The target is an SCP2 domain-containing protein from Actinomycetes, possibly one domain of a longer chain. Its binding site is a largely hydrophobic patch of helices and loops, bordered by charged residues.

Target sequence: MASLEQCRAAAEQLAARLRGDPATDKEPPDPDLIAAARVDRTLSCRLTDLGGFLSARLRDGALENITARAGEPPNPRADIRLAMTGDDLLRLADGSLALAAAMASGRVRVNASFKDLLRLRTLL

Starting minibinder, 90 residues: DEINQNFAAFELFKMIDVKEAIKKAAKQKKKFSKKERKEIAKVFKKALKKRKKYFKEWLEANGEDSEEDAEDFEEFIEEAEELLEELEED

All structures and binding effects here are predictions, as none of these binders has been made or tested. Each trial alters the template, the best design so far. Binder residues go by position (position 10), while names like F114 belong to the target.

## Trial 1

Q: Position 10 touches A100, M103 and A104; 13 lies among L99, A100, M103, L117, L120 and R121; 64 meets R81 and A112; and 69 meets S113 and F114. What follows from F to L at position 10, F to M at 13, E to Q at 64 and D to M at 69?

A: Predicted binding is much weaker, with no reliable placement. Lost aromatic packing or a lost R81 salt bridge could contribute.

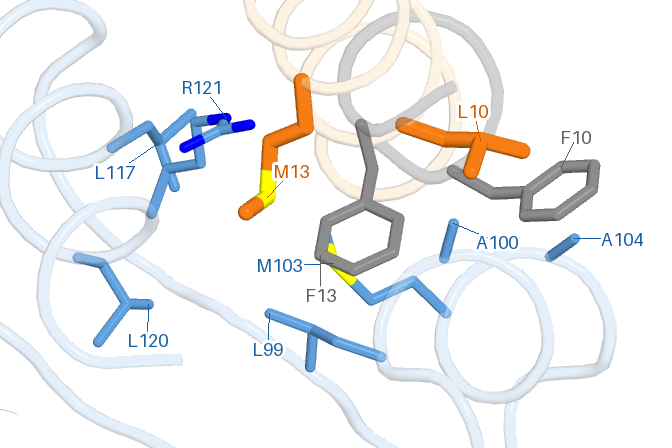
F to M at 13 and F to L at 10 near A100 and M103, with old side chains gray, new ones orange and target residues blue. Throughout, dashed lines are the polar contacts of just the one model drawn; the description keeps to bonds found in a majority of the models.

## Trial 2

Q: Position 9 grazes M103, 72 touches K115, and 13 and 64 sit as before. What about A to R at position 9, F to L at 13, E to D at 64 and D to N at 72?

A: The calculation strongly disfavors them and leaves the complex uncertain. Arginine may suit its nonpolar surroundings poorly, though any change could be responsible.

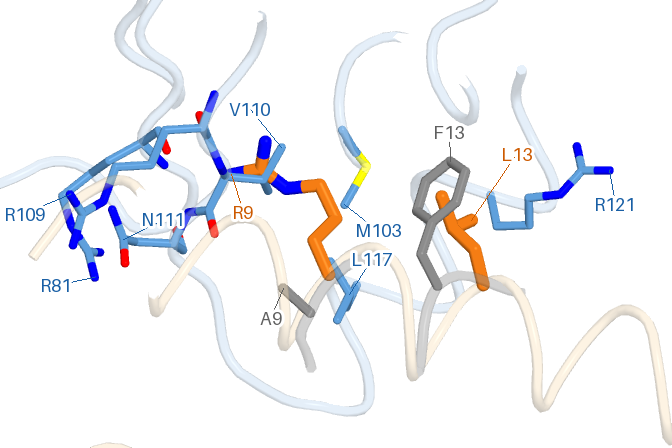
F to L at 13 and A to R at 9 near M103 and L117, overlaid on the template's pose.

## Trial 3

Q: Position 12, in the binder's first helix, rests against F114. What does L to D at position 12 do?

A: Predicted binding is far weaker, and no dependable pose emerges. Burying a carboxylate beside an aromatic ring is probably costly.

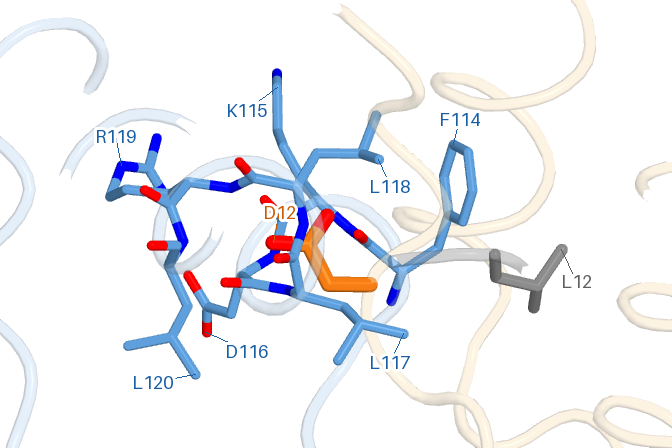
L to D at 12 near F114 and L118, overlaid on the template's pose.

## Trial 4

Q: Position 10 covers A100, M103 and A104; 16 touches L118, R121 and T122; and 58 meets S113 and F114. How do F to L at position 10, I to A at 16 and W to F at 58 fare?

A: They are strongly disfavored, with no settled binding mode. Shrinking all three together may remove too much packing.

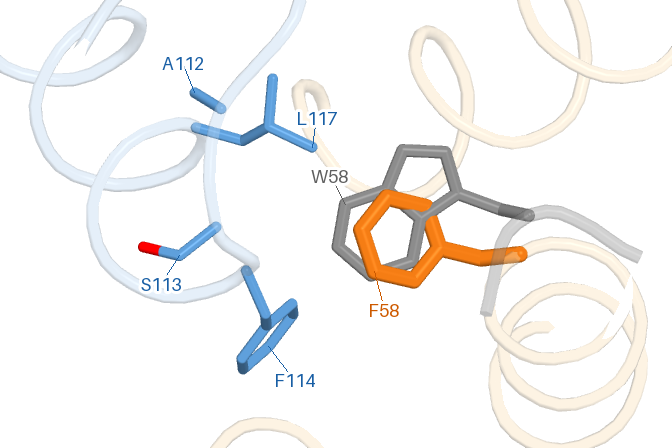
W to F at 58 beside S113 and F114.

## Trial 5

Q: Position 73, in the binder's third helix, leans on F114. What happens with F to L at position 73?

A: Predicted binding becomes much weaker, and the placement uncertain. Leucine is still hydrophobic, so the ring's size and flat shape seem to matter.

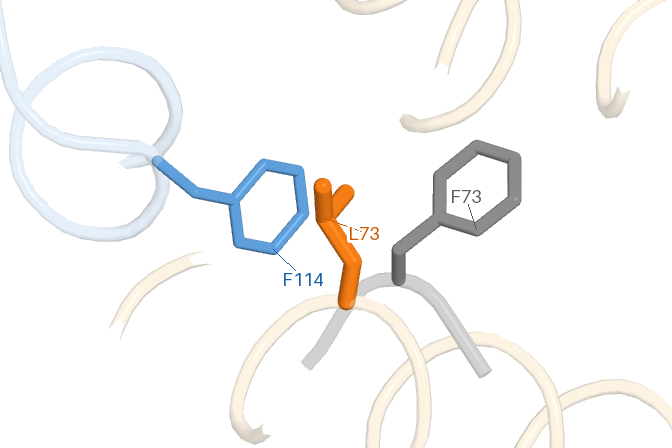
F to L at 73 beside F114.

## Trial 6

Q: Nearby, position 76 touches F114 and L118. What about F to Y at position 76?

A: The calculation disfavors it. Tyrosine keeps both contacts, but position 15 loses F114. Accommodating the hydroxyl may disturb neighboring packing.

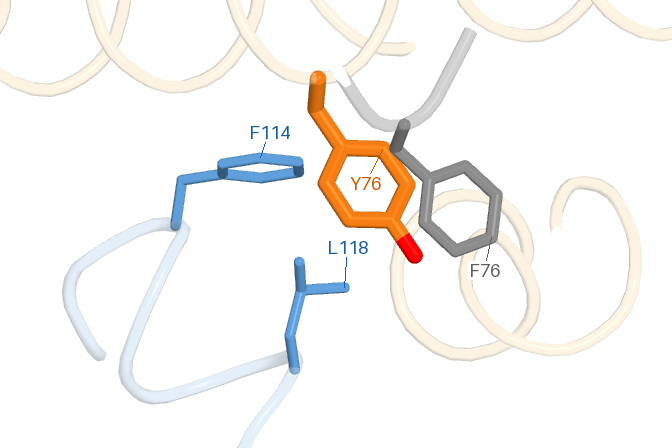
F to Y at 76 beside F114 and L118.

## Trial 7

Q: The ring at position 10 lies on A100, M103 and A104. What does F to A at position 10 do?

A: Predicted binding is stronger, and this becomes the template. Alanine keeps M103 and A104, while positions 6, 14 and 16 gain A104, A100 and L33, respectively. Position 12 leaves F114, and the lysine at 14 no longer crowds the like-charged R121. A smaller side chain apparently lets the helix settle differently.

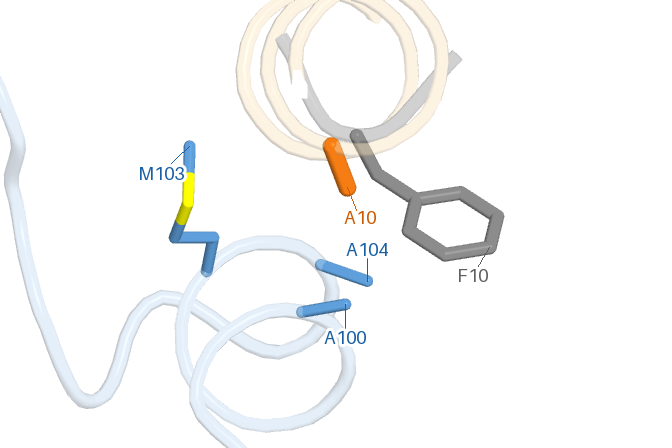
F to A at 10 near M103 and A104, with the old binder overlaid on the new pose.

## Trial 8

Q: Position 10 now touches M103 and A104, 14 touches A100, and 58 meets S113, F114 and L117. What follows from A to G at position 10, K to L at 14 and W to F at 58?

A: The set is strongly disfavored. Positions 14 and 58 keep their partners, but glycine only grazes its own. Position 13 loses L117, 6 trades A104 for R109, and 12 regains F114. Glycine may cost both packing and helix stability.

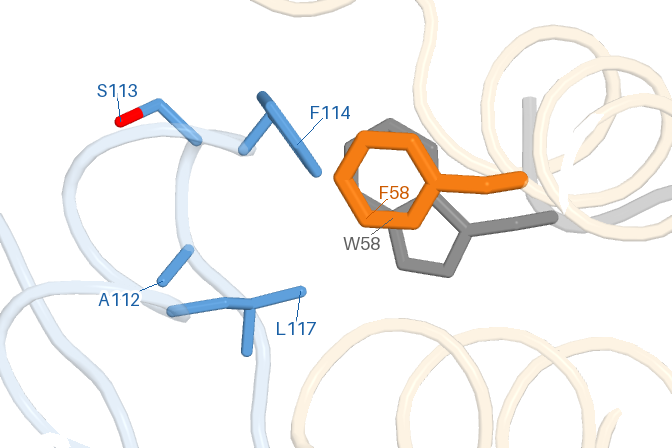
W to F at 58 near F114 and L117.

## Trial 9

Q: Position 7 grazes A104, 14 touches A100, and 19 skims D32. How do F to Q at position 7, K to L at 14 and K to Y at 19 fare?

A: The calculation favors them, and all three enter the template. Leucine lies against A100 and R121, while glutamine brushes A104 and tyrosine brushes D30. A neutral side chain plausibly suits R121 better than lysine does, although that change is not isolated.

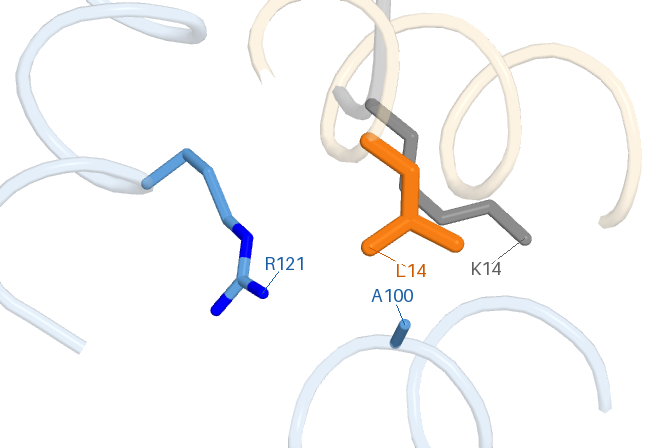
K to L at 14 beside A100 and R121.

## Trial 10

Q: Position 10 touches M103 and A104, 17 forms a salt bridge with R121, and 73 meets F114. What about A to G at position 10, D to S at 17 and F to D at 73?

A: Predicted binding is far weaker, with no trustworthy pose. Helix flexibility, a missing salt bridge and charge beside F114 are all plausible causes.

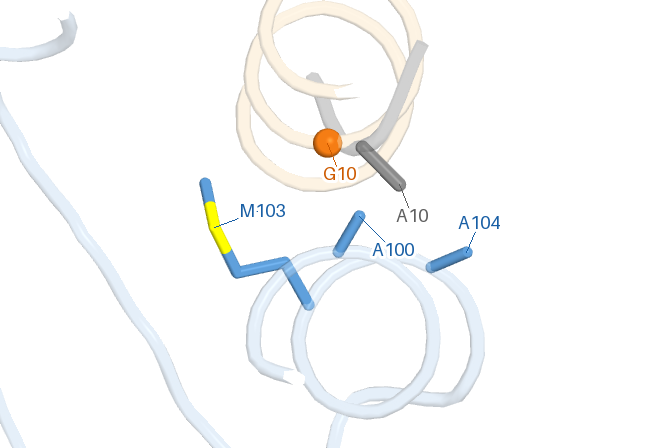
A to G at 10 near M103 and A104.

## Trial 11

Q: From the binder's second helix, position 58 reaches S113, F114 and L117. What does W to F at position 58 do alone?

A: It weakens predicted binding. The smaller ring keeps F114 and L117 but loses S113. That contact survives the same change in trial 8, so tryptophan's broader surface may be the real advantage.

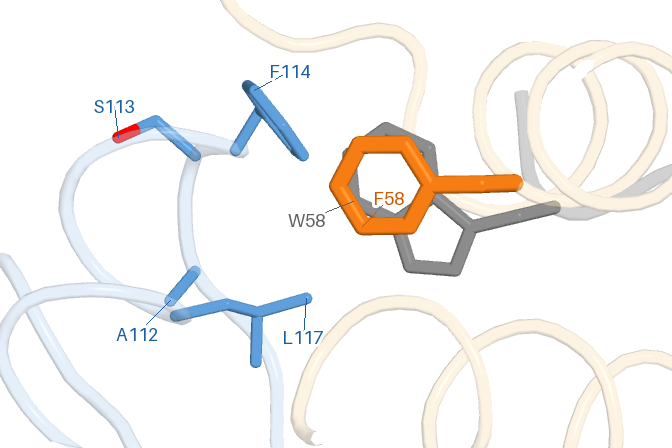
W to F at 58 beside S113, F114 and L117.

## Trial 12

Q: Position 6 touches A104, 14 meets A100 and R121, 17 pairs with R121, and 55 touches F114. What follows from N to M at position 6, L to M at 14, D to E at 17 and F to M at 55?

A: The calculation strongly disfavors this set and cannot place it reliably. Longer glutamate might misalign the salt bridge, but the cause is unresolved.

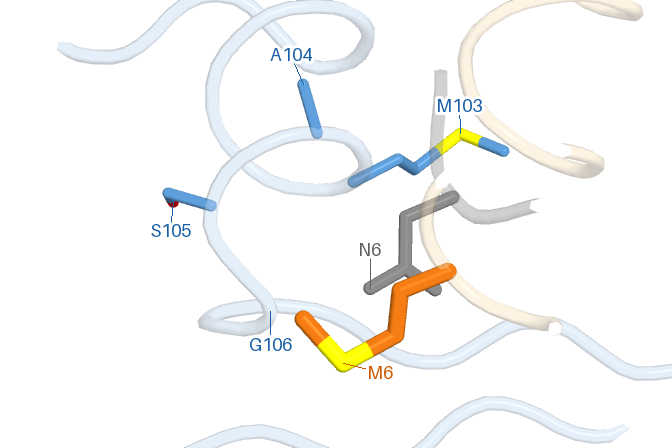
N to M at 6 near A104 and G106.

## Trial 13

Q: Position 6 rests on A104, 7 grazes it, and 19 brushes D30. How do N to Y at position 6, Q to W at 7 and Y to R at 19 fare?

A: Predicted binding is much weaker, without a clear pose. Bulky rings may crowd the surface around A104.

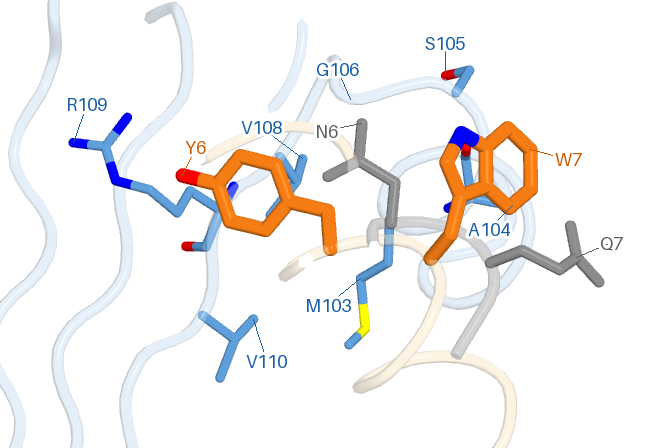
N to Y at 6 and Q to W at 7 near A104 and G106, overlaid on the template's pose.

## Trial 14

Q: Position 17 pairs with R121, 55 touches F114, and 69 meets S113 and hydrogen-bonds to F114's backbone. What about D to N at position 17, F to W at 55 and D to V at 69?

A: They are heavily disfavored, and the complex is uncertain. Lost polar contacts may contribute, since asparagine lacks charge and valine's side chain cannot hydrogen-bond.

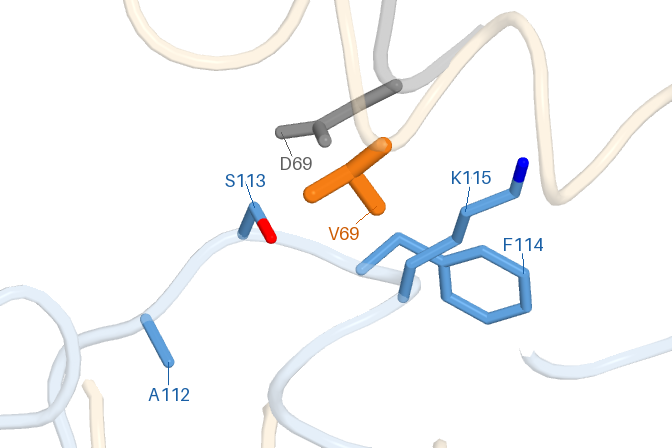
D to V at 69 near S113 and F114, overlaid on the template's pose.

## Trial 15

Q: Positions 15, 58 and 69 surround F114, and 20 touches P29. What follows from M to A at position 15, E to V at 20, W to F at 58 and D to S at 69?

A: Predicted binding is weaker. Alanine merely skims L118, and valine E27. Phenylalanine retains S113, F114 and L117, while serine keeps only the backbone hydrogen bond. Thinner packing is a likely cause.

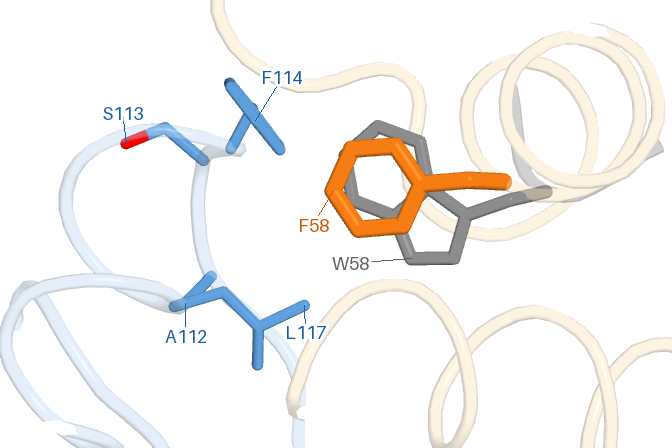
W to F at 58 near S113 and F114.

## Trial 16

Q: Position 15 touches F114, 20 touches P29, 72 pairs with K115, and 76 meets L33, F114 and L118. How do M to V at position 15, E to L at 20, D to R at 72 and F to W at 76 fare?

A: The calculation strongly disfavors them, finding no convincing placement. Arginine may repel K115, and tryptophan may be too large.

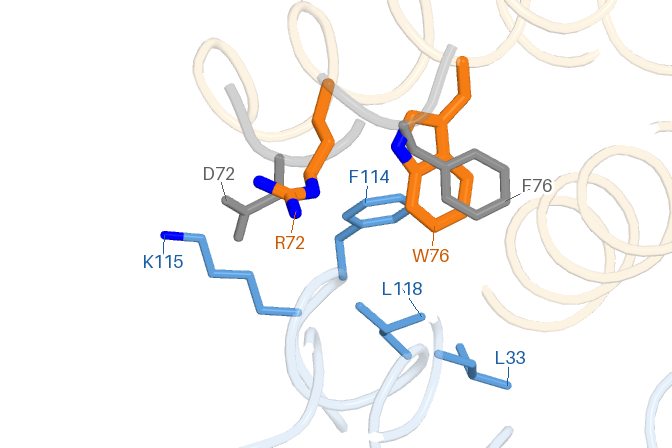
F to W at 76 and D to R at 72 near F114 and K115.

## Trial 17

Q: Position 20 rests on P29 in a target loop. What does E to T at position 20 do?

A: Predicted binding is essentially unchanged, so the template stays. Threonine finds no lasting partner and position 69 loses S113, suggesting the lost contacts contribute little here.

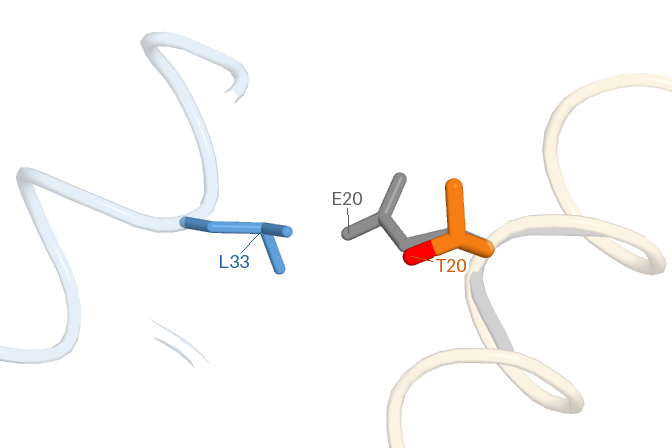
E to T at 20 with L33, the old binder overlaid on the new pose.

## Trial 18

Q: Position 16 touches L33 and 20 touches P29, while 24 and 27 lack consistent partners. What about I to A at position 16, E to T at 20, and K to R at both 24 and 27?

A: Predicted binding is stronger, and all four join the template. Alanine touches R121, while threonine meets P29 and D30 and hydrogen-bonds to D30's backbone. Salt bridges link position 24 to E27, 27 to D30 and the unchanged 23 to D32. Less bulk at 16 may let the helix engage this acidic loop, but credit belongs to the combination.

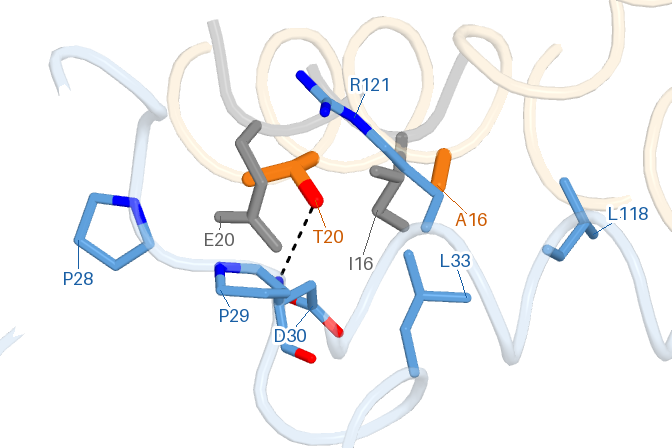
E to T at 20 and I to A at 16 near P29, D30 and R121.

## Trial 19

Q: Position 14 lies against A100 and R121. What happens with L to Y at position 14?

A: The change is disfavored by the calculation. Tyrosine keeps both partners, so the contacts do not explain the difference.

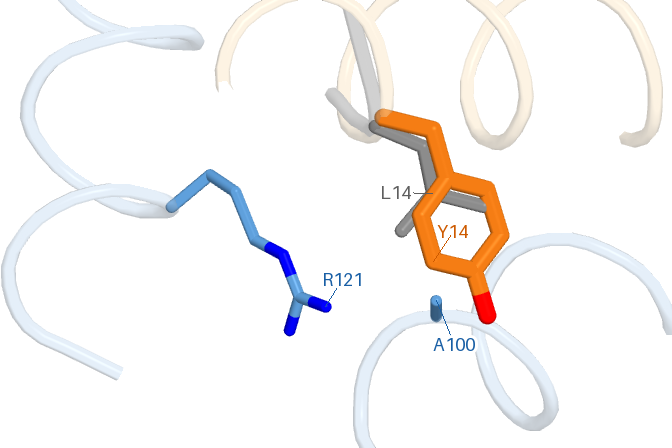
L to Y at 14 beside A100 and R121.

## What the predictions favor

The best design carries the changes from trials 7, 9 and 18, with a confidently modelled interface and much stronger predicted binding than the start.

Its sequence: DEINQNQAAAELFLMADVYTAIKRAARQKKKFSKKERKEIAKVFKKALKKRKKYFKEWLEANGEDSEEDAEDFEEFIEEAEELLEELEED

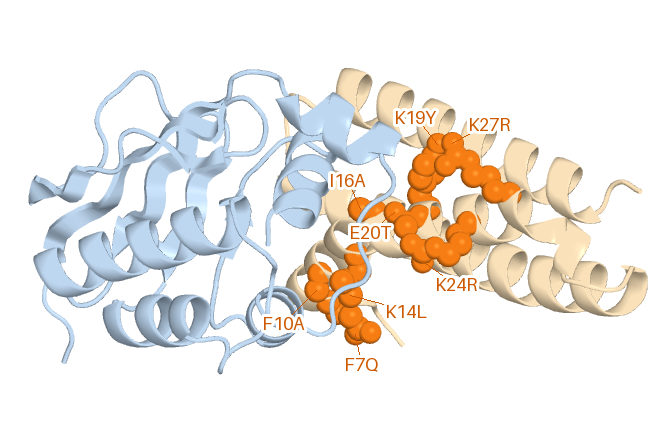
The final complex, with the target pale blue, the binder pale orange and side chains that differ from the start as orange spheres.

The predictions favor a hydrophobic enclosure for F114: methionine at position 15, tryptophan at 58, and phenylalanine at 73 and 76. Aspartates line the rim, with 69 bonding to F114's backbone, 72 pairing with K115 and 17 with R121.

Along the first helix, they favor alanine at 10 against M103 and A104, beside phenylalanine at 13, leucine at 14 and alanine at 16. Threonine at 20 and positive side chains at 23, 24 and 27 complement the acidic loop. Many of these preferences rest on grouped changes or modelled contacts alone.

The calculations argue against charge in the packing around F114, even conservative replacements at 58, 73 and 76, and tyrosine at 14. Less certainly, a binder should avoid glycine at 10, extra bulk near A104 and loss of the rim's aspartates.